# Exploring a nanobody interface, mutation by mutation

Our target was a heparinase II/III-family protein from Gammaproteobacteria, possibly a single domain of it.

Target sequence: MKIFTIDESTKNPLELTQVKGHLWKAPQEVEALAKNGKLWHLIGWHDSKQFGFYHKRKAVTINLREVEIVSINYMTRAKGKGWVALEVKYHDNVGVYPILESKTYKKEALEWCMEKIEVLQEAIGLEIEVNNYGHDC

Starting nanobody, numbered sequentially along the chain: QVQLQESGGGLVQAGGSLRLSCAASGSNGSITTSGWYRQAPGKQREFVAISDGDLSFAAGSVKGRFTISRDNAKNTVYLQMNSLEPEDTAVYYCNVMIQKTSYWGQGTQVTVSA

Structure prediction before any mutation:
């Protein structure tokens, strides 16, 4: 198992999203490490079967074999709010789910994703696409 | 059907430069996001550079040496690689998003000799 501190700052603009498609637990080793650290630290981890994140006492765990792709996807603002998210697409048309998101497009949220893309890839053990969906009307 | 044609790879001496091209055809849509990734033998494919047309970003290991650009009239994405080092040796893949669908190139070999 490899464990990463992805962000130690208080300025992370994304929130960890516990949707029904994710497992809301982390391994005991990850939780123990996170409990000894700062509340706002974003922790990532992976092993041969799974990857996940821990942030502000919330956990998300995802099985690698179910993953088709992980992407930073975003939609810029026009008349609506836009959004920025790290998302997982599952195989077999199960769906696309946010992992980390800002429910409003903010330039600093996209910039944070780009600054962190290398450590995010290391933390999950997968490459990450970046996709601009245009702007909302 | 969208097709990606990658070119510009090859053998170059350390300190040299290459420009990779990735031309998209078979679609009426424009590229919204473009990126370059690379895979060295026995390693995981890694991020190199991305652009959405307004913002661009490069991996820390290539920052200041590699520049992503595009020509929207030709639906073509470029990676300018300067000050090449042997550790830049890899197969380079382009990735583009067109009409909300992501496409990958087949890869082009870049080899940097000492």
């Amino acid at each position: 198992m490899k464990i990463f501190t992805i962000d130690e700052s208080t300025k992370n603009p994304l929130e960890l999203t516990q949707v029904k498609g994710h497992l809301w637990k982390a391994p005991q080793e990850v939780e123990a490490l996170a409990k000894n650290g700062k509340l706002w630290h974003l922790i990532g981890w992976h092993d041969s079967k799974q990857f996940g994140f821990y942030h502000k006492r919330k956990a998300v765990t995802i099985n690698l074999r179910e993953v088709e792709i992980v992407s930073i996807n975003y939609m810029t603002r026009a008349k609506g709010k836009g959004w920025v998210a790290l998302e997982v697409k599952y195989h077999d048309n199960v769906g696309v789910y946010p992992i980390l998101e800002s429910k409003t497009y903010k330039k600093e949220a996209l910039e944070w994703c780009m600054e962190k893309i290398e450590v995010l890839q290391e933390a999950i053990g997968l490459e990450i696409e970046v996709n601009n969906y245009g702007h909302d009307c | 059907q969208v097709q990606l044609q990658e070119s510009g790879g090859g053998l170059v001496q350390a300190g040299g430069s290459l420009r990779l091209s990735c031309a998209a055809s078979g679609s009426n849509g424009s590229i919204t996001t473009s990126g370059w990734y690379r895979q060295a033998p026995g390693k995981q494919r890694e991020f190199v550079a991305i652009s959405d047309g307004d913002l661009s970003f490069a991996a820390g290991s290539v920052k200041g040496r590699f520049t992503i650009s595009r020509d929207n009239a030709k639906n073509t994405v470029y990676l300018q690689m300067n000050s090449l080092e042997p550790e830049d040796t890899a197969v380079y893949y382009c990735n583009v998003m067109i009409q909300k669908t992501s496409y990958w190139g087949q890869g082009t070999q870049v080899t940097v000799s000492a």

Every structure here, and every gain, loss or lack of change in binding, was a computational estimate rather than a measurement.

## 1. Thr32Asn + Ile50Ala

We began in the nanobody's first two binding loops. Thr32, in CDR1, hydrogen-bonded to the backbone of target Asn132, while Ile50, in CDR2, rested against target Met114 and Val130.

The variant was predicted to bind much more tightly and became the parent. Asn32 only grazed Asn132, and Ala50 kept just the Val130 contact. Elsewhere, binder Phe47 and Ser61 gained hydrogen bonds to Gln121 and Glu118 on a target helix. Perhaps the smaller residue 50 let the framework settle closer, though neither mutation was tested alone.

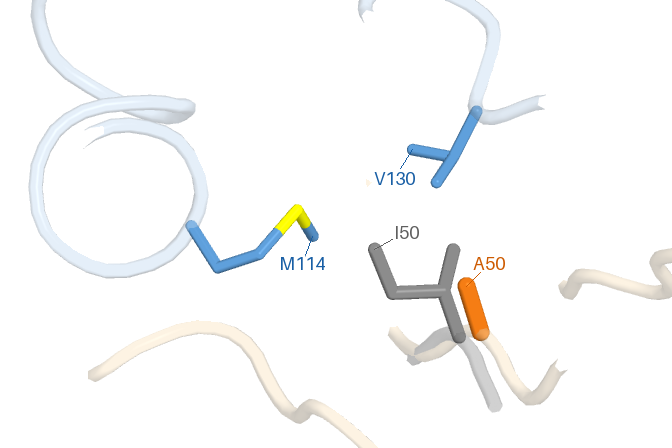
Ile50Ala beside target Met114 and Val130, with the old side chain in gray, the new one in orange and target residues in blue. The close-ups each come from a single predicted structure, whose polar contacts are dashed; the text goes by what most predictions agree on, which may be fewer bonds.

## 2. Ala59Asp

Ala59, in CDR2, lay against Glu118 on that target helix.

Aspartate here was expected to hurt badly, and the complex could not be modelled with confidence. The likely trouble was a larger, negatively charged side chain pressed against another acid. We kept the parent.

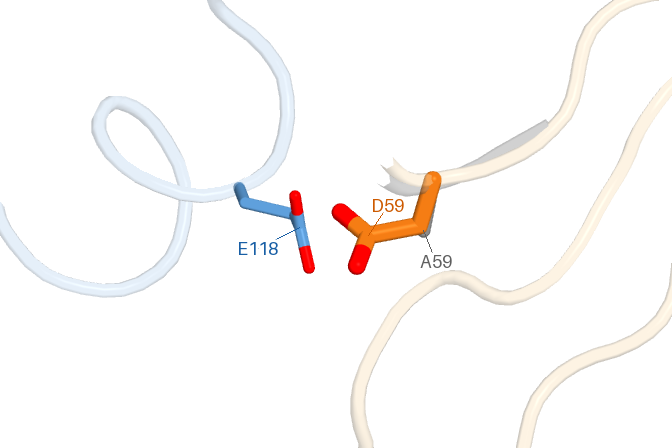
Ala59Asp near target Glu118, with the variant laid onto the parent's pose.

## 3. Ala50Ile + Met97Asn

This step restored isoleucine at binder position 50, where alanine touched target Val130. It also replaced CDR3's Met97, which leaned on target Asn131.

The pair was predicted to be strongly deleterious, with no reliable binding geometry, and was dropped. Renewed bulk at position 50 may have undone the earlier fit, but this step could not separate that from the loss of methionine.

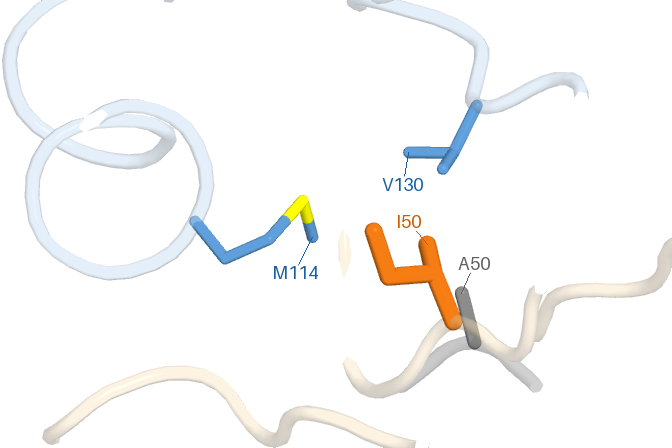
Ala50Ile near target Met114 and Val130, superimposed on the parent's pose.

## 4. Thr33Ala + Leu55Asn

Thr33, in CDR1, contacted target Val130 and Asn131 and hydrogen-bonded to the backbone of Asn132. Leu55, in CDR2, only brushed target Tyr105 and Leu110.

Predicted binding was much weaker, the placement was uncertain, and the parent stayed. Alanine offered less surface and no hydroxyl to the target's strand, a plausible cost, although making position 55 polar could also have mattered.

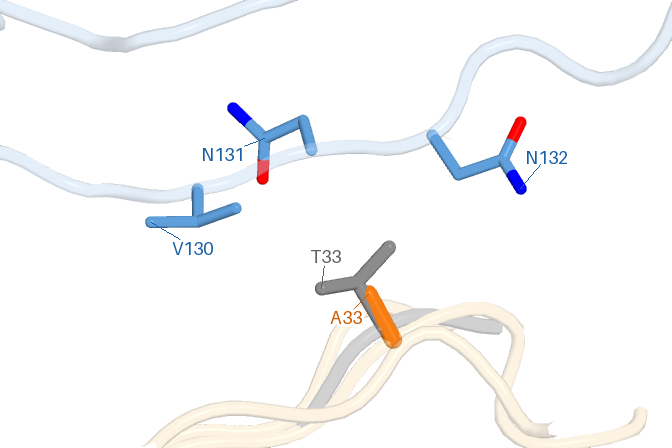
Thr33Ala with target Val130, Asn131 and Asn132, overlaid on the parent's pose.

## 5. Met97Asn + Lys100Arg

Next came two CDR3 positions. Met97 sat against target Asn131, and Lys100 had no consistent partner on the target.

This combination was predicted to be beneficial, so we carried it forward. Asn97 hydrogen-bonded to Asn131, Arg100 lay against target Tyr133, and binder Trp104 gained contact with target Glu127. Amides pair readily, and arginine's flat tip suits an aromatic ring, so either mutation could have contributed. Since Asn97 was tolerated here, Ile50 became the likelier culprit in step 3.

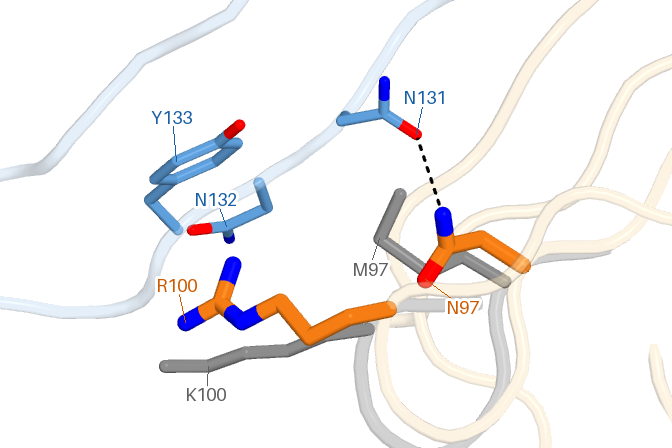
Met97Asn and Lys100Arg with target Asn131, Asn132 and Tyr133.

## 6. Ala59Leu + Arg100Tyr

We returned to the binder's Ala59, next to target Glu118, and its Arg100, next to target Tyr133.

The variant was predicted to bind far more weakly and had no dependable pose, so it was set aside. Leucine, like aspartate before it, may have been too large for position 59. Losing arginine's contact was another possible cause.

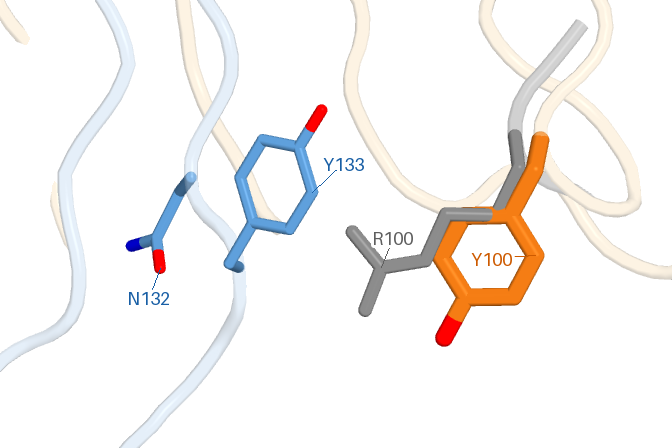
Arg100Tyr near target Asn132 and Tyr133.

## 7. Asn28Ile + Ser34Met

Both mutations fell in CDR1, where neither Asn28 nor Ser34 made lasting contact with the target.

Together they were expected to help, and this became the parent. The new residues made no lasting contact either. Around them, binder Ile31 reached target Gly134, Phe47 met target Val130, and Arg45 formed a salt bridge with target Glu127. Meanwhile, binder Thr33, Ala50 and Asp52 lost contacts with target Asn131, Val130 and Asn132, respectively. The contacts gave no clear explanation, though a change in loop shape was possible.

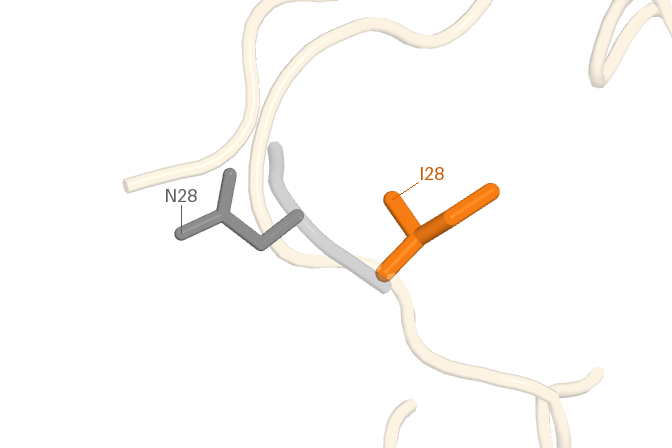
Asn28Ile, with the earlier binder laid onto the new pose and no target residue close enough to draw.

## 8. Thr33Asn + Asp52Tyr

Binder Thr33 still touched target Val130 and bonded to the backbone of Asn132. Asp52, in CDR2, hydrogen-bonded to target Tyr74 and also lay against Asn132.

The prediction was for much weaker binding, without a trustworthy arrangement of the chains, and we kept the parent. Swapping a compact carboxylate for a bulky ring probably disturbed the Tyr74 bond, but Asn33 may have shared the blame.

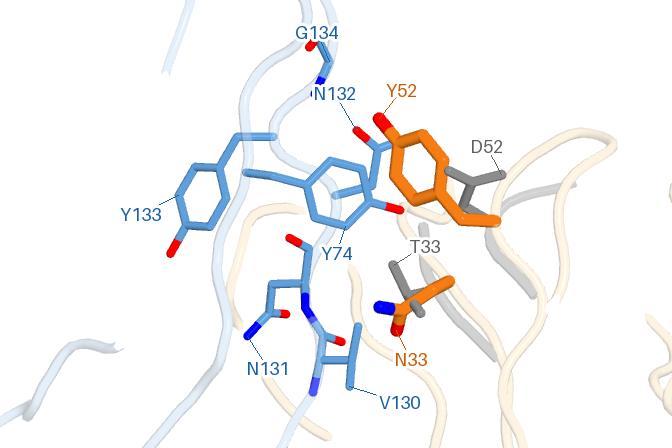
Asp52Tyr and Thr33Asn, overlaid on the parent's pose, with target Tyr74 and Val130 through Gly134.

## 9. Asp52Asn + Asn95Ser

Here Asp52, the binder's partner for target Tyr74, became its uncharged amide. Asn95, in CDR3, had only slight contact with target Glu129.

This pair was predicted to be highly deleterious, and no convincing complex emerged. Asparagine preserves aspartate's size but generally accepts hydrogen bonds less strongly, which may have mattered opposite a tyrosine hydroxyl. Ser95's role remained unresolved, and neither mutation was kept.

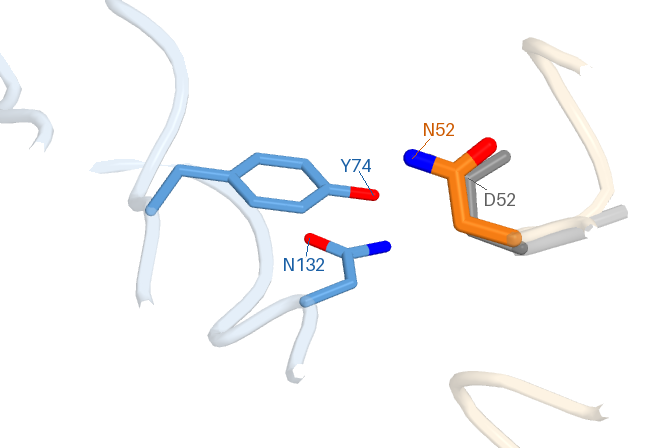
Asp52Asn near target Tyr74 and Asn132, placed on the parent's pose.

## 10. Phe57Tyr + Ser102Ile

Phe57, in CDR2, nestled against Leu110 and Met114 on the target helix. Ser102, in CDR3, hydrogen-bonded to target Glu129.

These mutations were expected to hurt severely, leaving the binding mode uncertain and the parent unchanged. Each had a plausible cost: tyrosine brought a hydroxyl to a greasy patch, while isoleucine removed one that had served an acid.

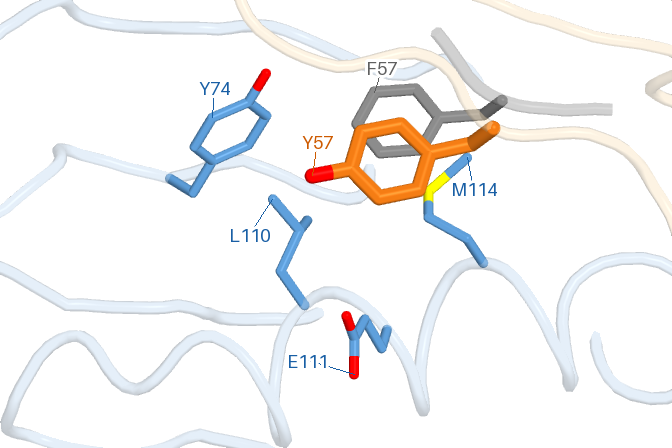
Phe57Tyr with target Tyr74, Leu110, Glu111 and Met114.

## 11. Thr33Gln

Now binder Thr33 changed alone. In the parent, it touched target Val130 and hydrogen-bonded to the backbone of Asn132.

With glutamine, the nanobody was predicted to bind more tightly, and we adopted it. Gln33 hydrogen-bonded to target Tyr74 and the backbone of Val130 while resting against Asn132. Its neighbor Asn32 gained hydrogen bonds and close contact with Asn132, although binder Ile31 and Tyr37 lost hold of target Gly134 and Ile128, respectively. Glutamine's reach, with an amide that both donates and accepts, apparently let it bridge the target's strands.

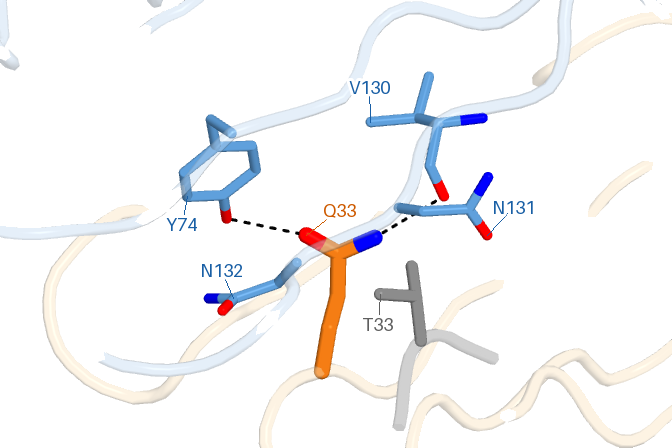
Thr33Gln among target Tyr74, Val130, Asn131 and Asn132.

## 12. Gln33Leu + Leu55Phe

Binder Gln33 was linking target Tyr74 to the Val130 backbone, and Leu55 now lay along target Lys107.

This variant was predicted to bind more weakly and was not kept. Leu33 touched target Val130 and Asn131 but could not replace the amide's hydrogen bonds, and Phe55 scarcely reached Lys107. Binder Asn32 loosened its grip on target Asn132, and Arg45 lost a salt bridge to target Glu129. New contacts, including binder Phe57 with target Tyr74, apparently did not make up for these polar losses.

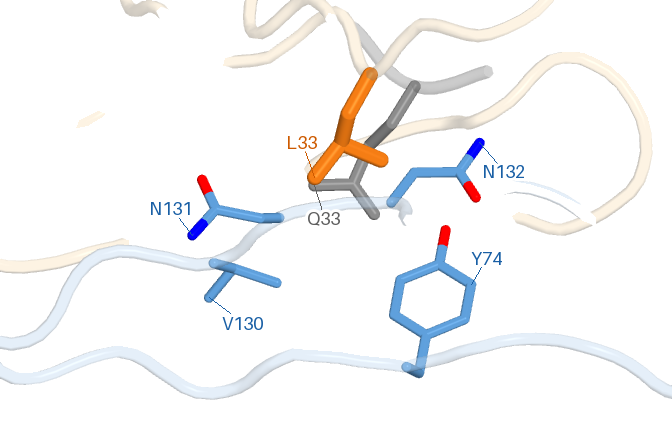
Gln33Leu among target Tyr74, Val130, Asn131 and Asn132.

## 13. Asp52Glu + Phe57Tyr

Within CDR2, Asp52 hydrogen-bonded to target Tyr74, and Phe57 covered target Leu110 and Met114.

A large drop in binding was predicted, with no well-defined pose, so the parent stood. Glutamate kept the charge but added length, suggesting that position 52 might need precise geometry too. However, Tyr57 had also appeared in step 10 and could have caused the drop itself.

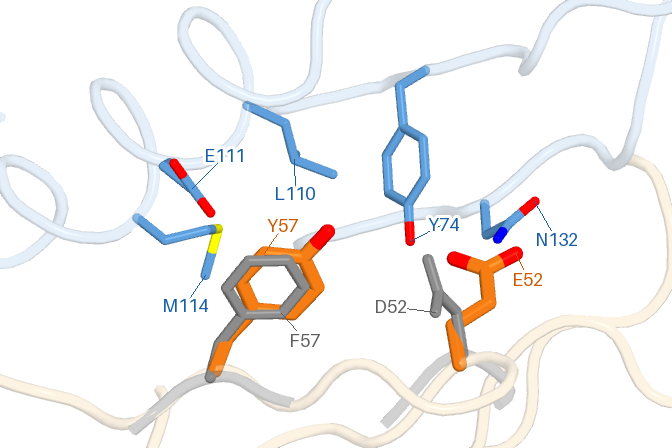
Phe57Tyr and Asp52Glu, overlaid on the parent's pose, with target Tyr74, Leu110, Glu111, Met114 and Asn132.

## 14. Asp54Glu

The same chemical swap was made at CDR2's Asp54, which formed a salt bridge with target Lys107.

It was predicted to be essentially neutral, and we retained aspartate. Glu54 preserved the salt bridge, presumably because lysine's flexible side chain could accommodate either length.

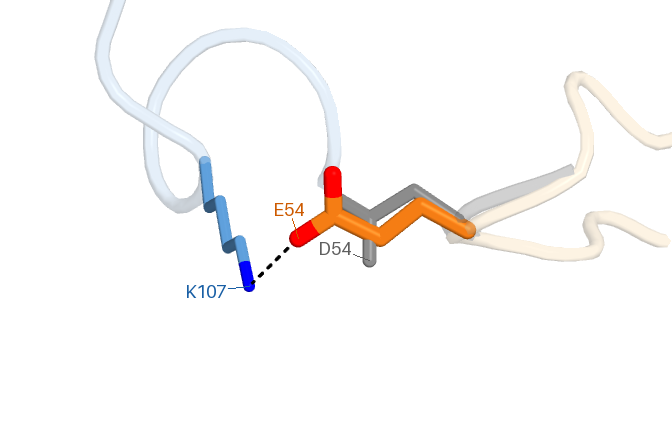
Asp54Glu opposite target Lys107.

## 15. Gln33Glu + Leu55Phe

We revisited binder Gln33, bonded to target Tyr74 and the Val130 backbone, along with Leu55, beside target Lys107.

The pair was expected to hurt greatly, gave no credible docking, and was discarded. Step 12 had also carried Phe55 on this parent, so the steeper decline pointed to glutamate. Like leucine, it could not donate a hydrogen bond to a backbone carbonyl, and it probably also put a negative charge near the binder's own Asp52.

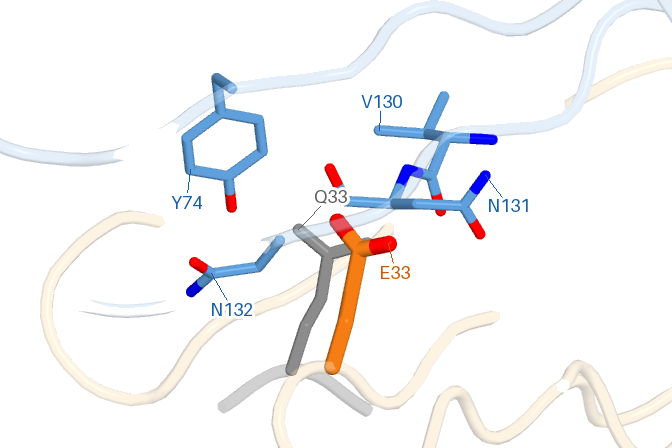
Gln33Glu with target Tyr74, Val130, Asn131 and Asn132.

## 16. Asp52Asn + Asn97Leu

Binder Asp52 held target Tyr74, while Asn97 rested against target Asn131 and hydrogen-bonded to both it and the backbone of Asn132.

Binding was predicted to be far weaker, with the pose unresolved, and the parent remained. Leucine could not reproduce Asn97's hydrogen bonds, and Asn52 may have weakened the Tyr74 link. Either could have accounted for the result.

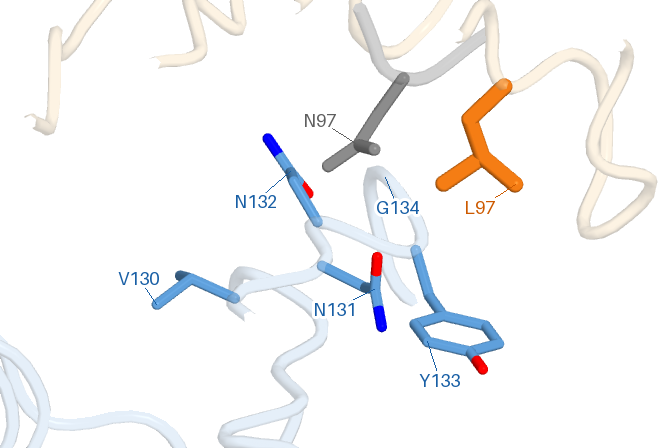
Asn97Leu beside target Val130 through Gly134.

## What the predictions favored

The best design came from step 11 and carried Asn28Ile + Thr32Asn + Thr33Gln + Ser34Met + Ile50Ala + Met97Asn + Lys100Arg. It had a confidently modelled interface and was predicted to bind much more tightly than the starting nanobody.

Final sequence: QVQLQESGGGLVQAGGSLRLSCAASGSIGSINQMGWYRQAPGKQREFVAASDGDLSFAAGSVKGRFTISRDNAKNTVYLQMNSLEPEDTAVYYCNVNIQRTSYWGQGTQVTVSA

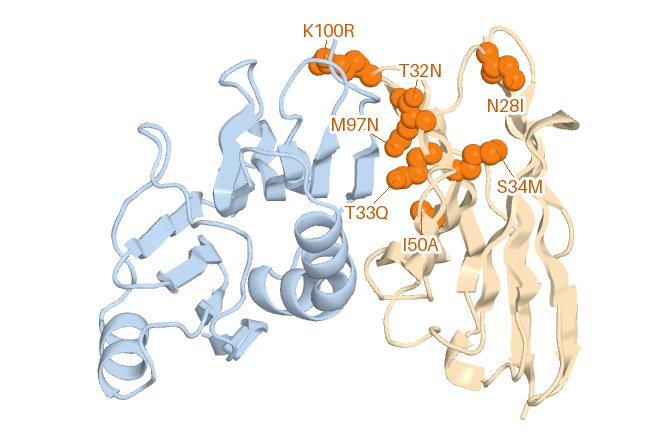
The final complex, with the target in pale blue, the binder in pale orange and side chains differing from the start as orange spheres.

So what did this target want? Along its strand from Glu129 to Asn132, and at nearby Tyr74, the predictions favored hydrogen-bonding partners. Gln33 had the clearest support, accompanied by the binder's Asn32, Asn97 and Asp52. Just beyond, binder Arg100 lay against target Tyr133.

On the target's helix, the favored design covered Leu110, Met114 and Ile117 with the nonpolar rings of Phe57 and Phe47, and kept binder positions 50 and 59 small. The framework contributed too: Gly60 and Ser61 bonded to target Glu118, and Arg45 paired with target Glu127 and Glu129. Opposite target Lys107, either acid served at binder position 54.

The predictions argued most directly against acids at binder positions 59 and 33. They also discouraged bulk at 50 or 59, a hydroxyl on Phe57 and replacing Asp52, although those warnings all came from paired mutations.